Researcher: The target is non-specific lipid-transfer protein 1 from Vigna radiata var. radiata.

Target sequence: MTCGQVQGNLAQCIGFLQKGGVVPPSCCTGVKNILNSSRTTADRRAVCSCLKAAAGAVRGINPNNAEALPGKCGVNIPYKISTSTNCNSIN

Starting minibinder sequence: SYEERVRKLEKELMKKLKKVMKMIKEGKSEKEIKKELEKALSELEKKVEGDEELKELYNKLAFYIKGQEPGEILKPEFLKKLKKIINQ

Predicted complex (target, then binder):
């Protein structure tokens, strides 16, 4: 999965990531697509790197909302999604 | 109206993207293309200042656009996704 595909799947999440509130169904679909395409440790580390780079490209992402998003979409992610995550520590 | 402001933003975005696409076709370096794209998005950000509804749409578009490799920008899938984001 490319960084372009990651960001395409998360574009509808930006409103929640910035402001909180209701997570749109299209956002959760994108989160699930990323999870389903991240089967290996290498896949998950690549996605992590894409997210860290992308978070720097858009202002106003609330780190707490980013951390809460997987749970609000009903998915289990074995690591914290934040700009401070060490992508190399992800298994 | 909100719809009119969205159409103006889309028109300006497409104008700037056409310049970026031309640079890609001309074989400009990836660094030059990224710099022009960041400049274009910064200019659009200023146009939505003070308009919270349009700023949210801008942020979705900027997030998607910044993740694309230059070759992806030339593909029809890129424009199709942009329009999908705009119409949601």
């Amino acid at each position: 999965m490319t960084c372009g595909q990651v960001q395409g799947n998360l574009a509808q999440c930006i409103g929640f990531l910035q402001k909180g509130g209701v997570v749109p169904p299209s956002c959760c679909t994108g989160v699930k697509n990323i999870l389903n395409s991240s089967r290996t440790t290498a896949d998950r580390r690549a996605v992590c790197s894409c997210l860290k780079a992308a978070a720097g490209a858009v202002r106003g992402i609330n780190p707490n909302n980013a951390e809460a998003l997987p749970g609000k979409c009903g998915v289990n992610i074995p690591y914290k999604i934040s700009t401070s995550t060490n992508c190399n520590s992800i298994n | 109206s909100y719809e009119e402001r969205v159409r103006k933003l889309e028109k300006e975005l497409m104008k700037k993207l056409k310049k970026v696409m031309k640079m890609i076709k001309e074989g400009k370096s990836e660094k030059e293309i990224k710099k022009e794209l960041e400049k274009a998005l910064s200019e659009l950000e200023k146009k939505v200042e003070g308009d919270e509804e349009l700023k949210e749409l801008y942020n979705k578009l900027a997030f998607y656009i910044k993740g694309q490799e230059p070759g992806e920008i030339l593909k029809p899938e890129f424009l199709k996704k942009l329009k999908k984001i705009i119409n949601q």

Modeller: Every structure and outcome here reflects a computed view of the interface, not a laboratory measurement.

Researcher: Does the binder mutant D51N+F63I+I85L weaken predicted binding? It alters a loop, helix 3 and helix 5 of the starting design, which has no reliable pose to read contacts from.

Modeller: Yes, it does. The mutant also lacks a settled pose, and no single mutation can be blamed. The start remains our template.

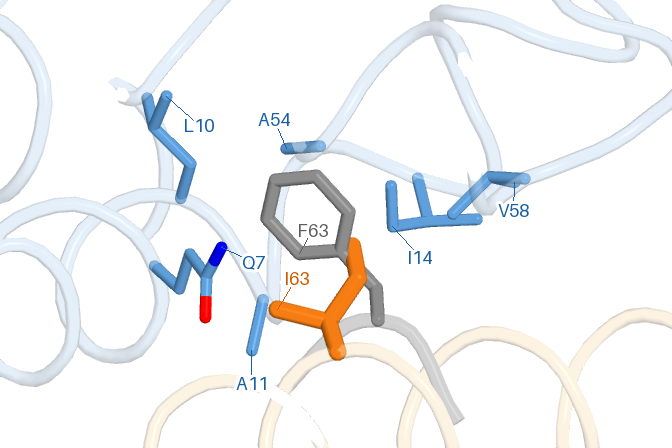
Binder F63I near target Q7, L10, I14 and A54, with the old side chain gray, the new one orange and target residues blue. Only one of the repeated predictions is pictured each time, with dashes for its possible hydrogen bonds; the description keeps to bonds found in a majority of the models.

Researcher: Is Y64L+L74I+L82F, in helices 3, 4 and 5, tolerated without loss of affinity?

Modeller: No, predicted affinity falls, so the template stays. Placement is still uncertain, leaving no contacts to explain why.

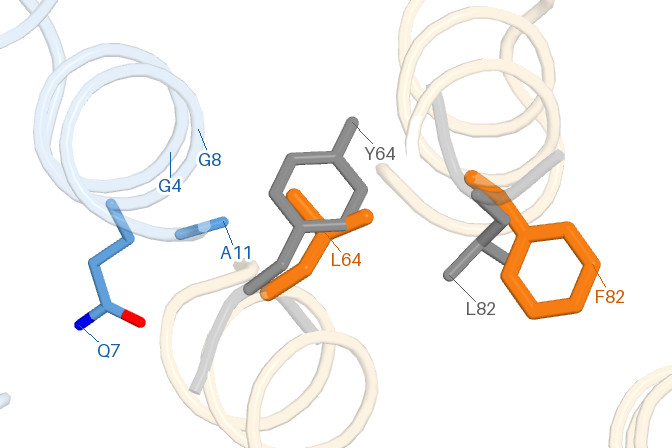
Binder Y64L+L82F with target G4, Q7, G8 and A11.

Researcher: Is G67F, in helix 3, expected to increase affinity?

Modeller: No, a decrease is expected, and no clear pose emerges. There may be no room for a ring here.

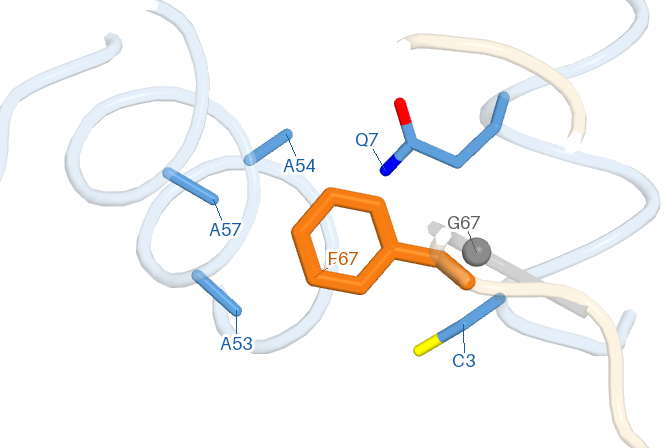
Binder G67F with target C3, Q7, A54 and A57.

Researcher: Does G67L push affinity up or down?

Modeller: Down, in the prediction, again without a dependable pose. Both bulky replacements lose, suggesting that this position needs to be small. The template keeps glycine.

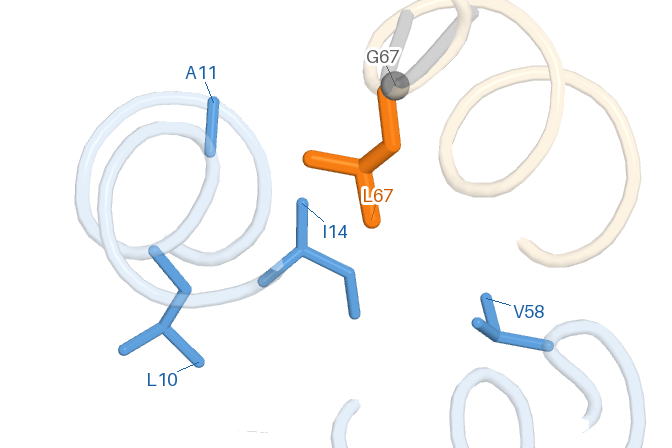
Binder G67L, the old binder overlaid on the new pose, with target L10, A11, I14 and V58.

Researcher: Does Q68F, in the loop after helix 3, weaken binding?

Modeller: No, it strengthens predicted binding and becomes the template. A defined pose appears, with binder F68 against target G4. Glycine leaves its helix backbone exposed, plausibly giving the ring a flat resting place.

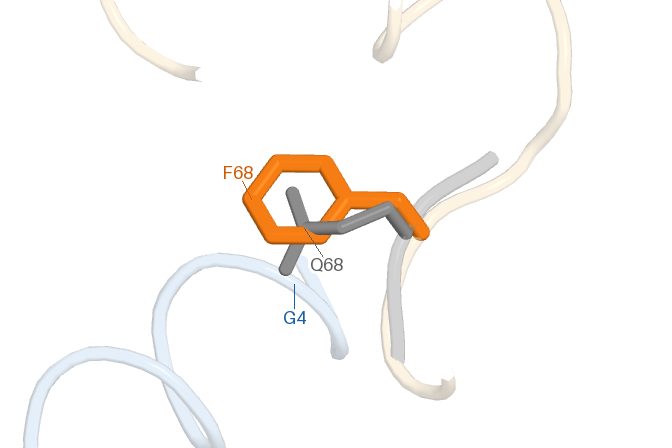
Binder Q68F with target G4.

Researcher: Binder K55, in helix 3, makes no consistent target contact. Is K55L tolerated?

Modeller: Yes, with predicted affinity about unchanged, so the template stays. Leucine doesn't engage the target either. Binder E45 gains a salt bridge to target R59, and binder E56 and N59 meet target G15 and Q18 respectively, while binder F63 loses target A11 and V58. These shifts may cancel out.

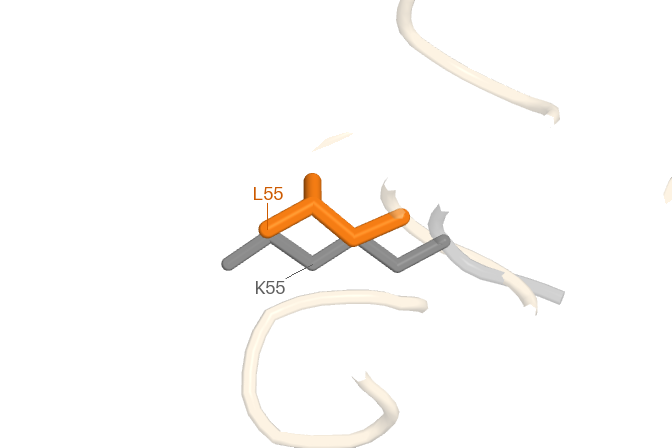
Binder K55L, with no target residue close enough to draw.

Researcher: Binder F68 rests on target G4. Is F68T expected to increase affinity?

Modeller: Yes, a slight increase is expected, and this becomes the template. Threonine only grazes target G4, but binder E45 forms a salt bridge with target R59, and binder K81 hydrogen-bonds to the backbone of target G8. Those gains may outweigh the lost packing, and the pose evidently survives without the ring.

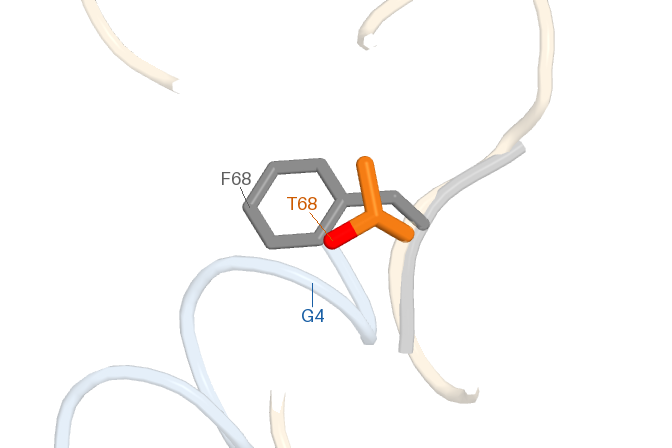
Binder F68T with target G4.

Researcher: Binder F63 nestles against target Q7, L10, I14, A54 and A57, with a backbone hydrogen bond to that Q7. Which way does F63I alone move affinity?

Modeller: Far down, by prediction, so the template keeps F63. The binder loses its defined pose. Isoleucine is hydrophobic too, but its shorter, branched side chain probably cannot span this patch between target helices.

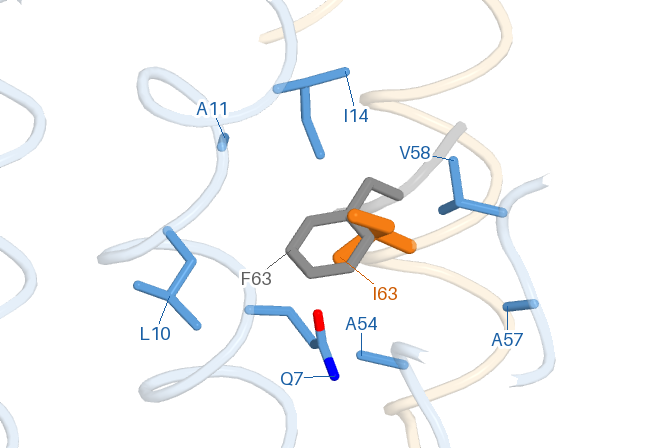
Binder F63I with target Q7, L10, I14, A54 and A57.

Researcher: Binder Y64 and K81 both lie against target G8, the lysine also bonding to its backbone, and binder I85 touches target A11. Does Y64I+K81E+I85F weaken binding?

Modeller: Yes, a large loss is predicted, and the template stands. No reliable pose remains. Removing a ring, reversing a charge and adding bulk could each spoil a close fit over these small target residues, but their effects can't be separated.

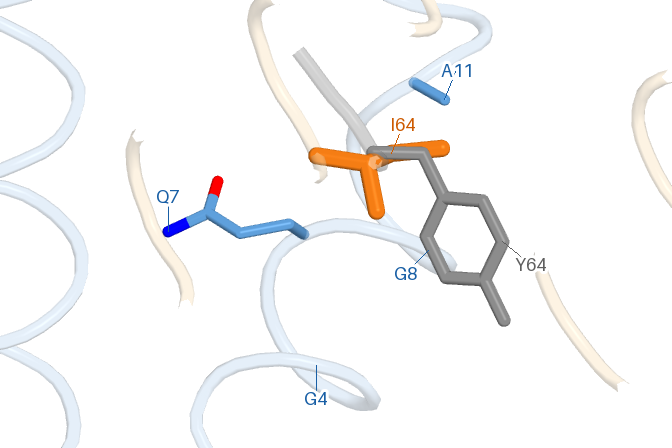
Binder Y64I with target G4, Q7, G8 and A11.

Researcher: Binder K66, in helix 3, leans on target A57 and hydrogen-bonds to its backbone. Is K66N tolerated?

Modeller: No, predicted affinity drops sharply, so lysine stays. The pose becomes uncertain. Asparagine can donate a hydrogen bond, but is probably too short to reach the same backbone oxygen.

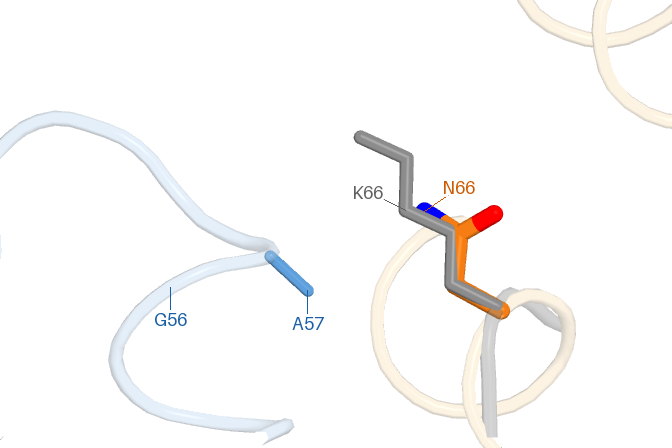
Binder K66N with target G56 and A57.

Researcher: Is M21R+N59D+T68F expected to raise affinity? Binder M21, in helix 1, has no lasting target contact. Binder N59, in helix 3, hydrogen-bonds to target Q18 and touches target V58, while binder T68 brushes target G4.

Modeller: Yes, an increase is expected, making this the template. Binder R21 stays out of contact, D59 keeps the bond to target Q18 without touching target V58, and the restored ring covers target G4. Aspartate may accept that bond more strongly, but no mutation earns individual credit, especially as threonine slightly outdid phenylalanine earlier.

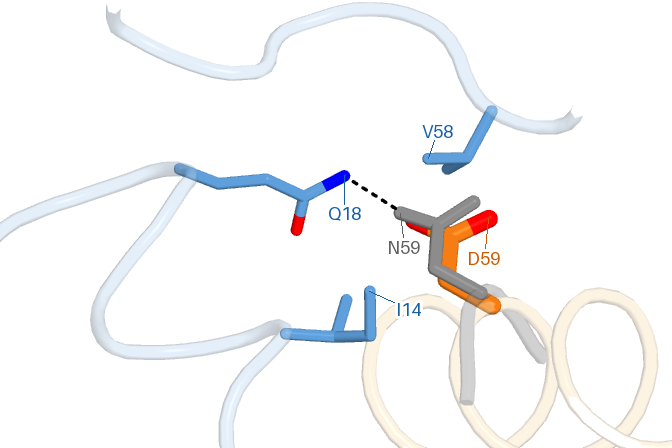
Binder N59D with target I14, Q18 and V58.

Researcher: Binder E30, in helix 2, sits off the interface. Does E30D push affinity up or down?

Modeller: Slightly up, as modelled, and the template adopts it. The shorter acid makes no stable target contact either, so contacts don't explain the gain.

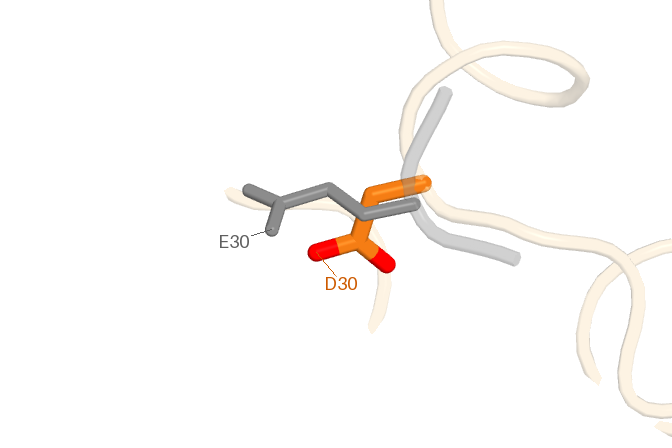
Binder E30D, with no target residue close enough to draw.

Researcher: Binder G71, in helix 4, has no regular partner on the target. Does G71K weaken binding?

Modeller: No, predicted binding strengthens slightly, and it joins the template. The lysine finds no partner itself, but lapsed contacts return: binder F63 against target A57, and binder K81's bond to the target G8 backbone. Replacing flexible glycine may steady the helix and help indirectly.

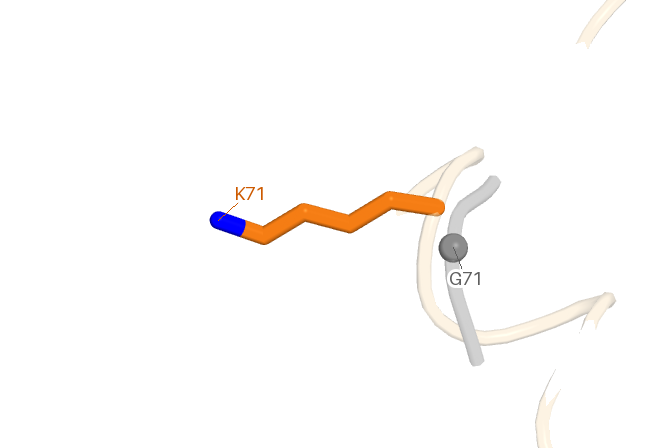
Binder G71K, with no target residue close enough to draw.

Researcher: Binder K66 still touches target A57 and bonds to its backbone. Is K66H tolerated without loss of affinity?

Modeller: No, a loss is predicted, so the template is unchanged. Histidine keeps the packing but not the hydrogen bond. Binder D59 loses its regained contact with target V58, binder F63 leaves target A57, and binder Q88 stops bonding to target Q12. As with asparagine, lysine's reach seems to be what is missing.

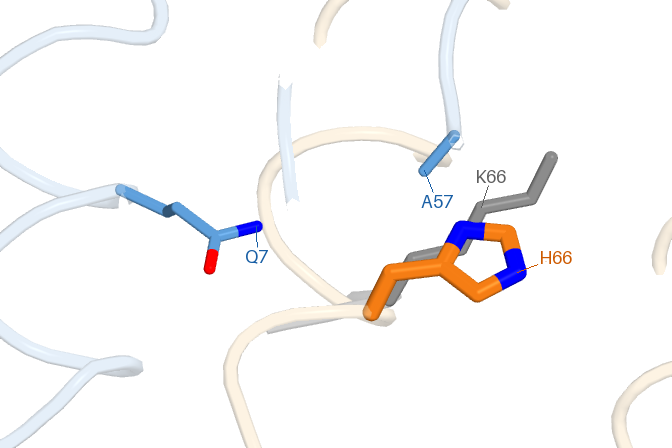
Binder K66H with target Q7 and A57.

Researcher: Binder F63 now covers target Q7, L10, A11, I14, A54 and A57. Should we expect F63T to increase affinity?

Modeller: No, a large decrease is expected, and phenylalanine stays. The mutant has no settled placement. Small, polar threonine presumably leaves this mostly hydrophobic patch unfilled.

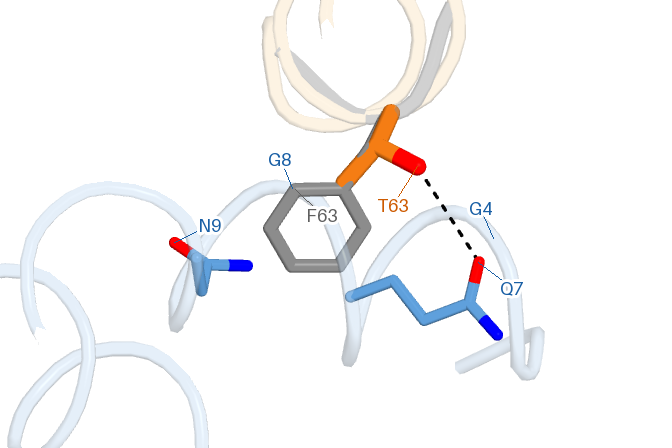
Binder F63T, the old binder overlaid on the new pose, with target G4, Q7, G8 and N9.

Researcher: Binder K81, in helix 5, lies over target G8 and bonds to its backbone. Does K81Q send affinity up or down?

Modeller: Down, according to the prediction, so the template keeps lysine. Glutamine scarcely reaches target G8, and the bond disappears. Target Q12 also loses its bond from binder K60 and its packing with binder Q88, while binder F63 slips off target A57. The longer, charged side chain probably helps seat the whole binding face.

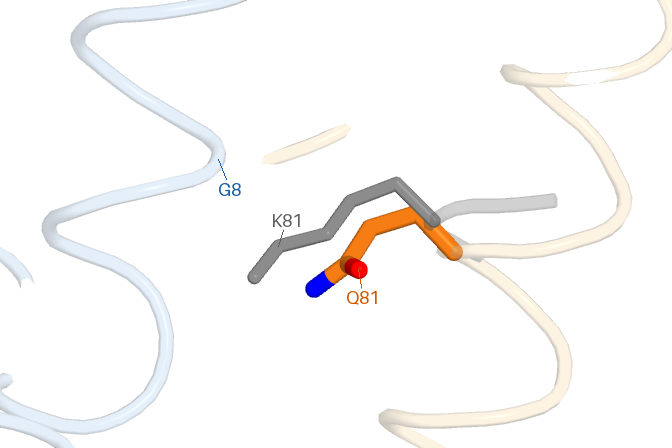
Binder K81Q with target G8.

Researcher: Which design is best overall?

Modeller: The template carrying M21R+E30D+N59D+Q68F+G71K. It is predicted to bind far better than the start, though its modelled interface is only moderately certain.

Final sequence: SYEERVRKLEKELMKKLKKVRKMIKEGKSDKEIKKELEKALSELEKKVEGDEELKELYDKLAFYIKGFEPKEILKPEFLKKLKKIINQ

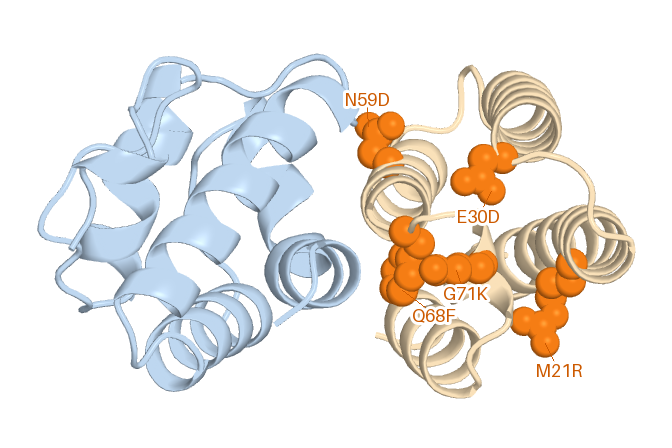
The final complex, with the target pale blue, the binder pale orange and side chains that differ from the start as orange spheres.

Researcher: What does this target want from a binder?

Modeller: The predictions favor binder helix 3 laid against the target's helices, with phenylalanine at binder position 63 filling the patch around target L10, A11, I14, A54 and A57. They also favor long hydrogen-bond donors, binder K66 and K81, reaching the backbone of target A57 and G8 respectively. Binder position 67 seems best left as glycine, whose backbone bonds to that of target G4. Beside it, phenylalanine or threonine at 68 supports a defined pose.

Around this core, binder Y64 and I85 cover target G8 and A11. Binder E56 forms a salt bridge with target K19, binder D59 bonds to target Q18, and binder K60 and Q88 bond to target Q12, though none of these is tested alone.

The predictions argue against smaller, branched residues at binder position 63, bulk at 67, and shorter substitutes for the lysines at 66 and 81.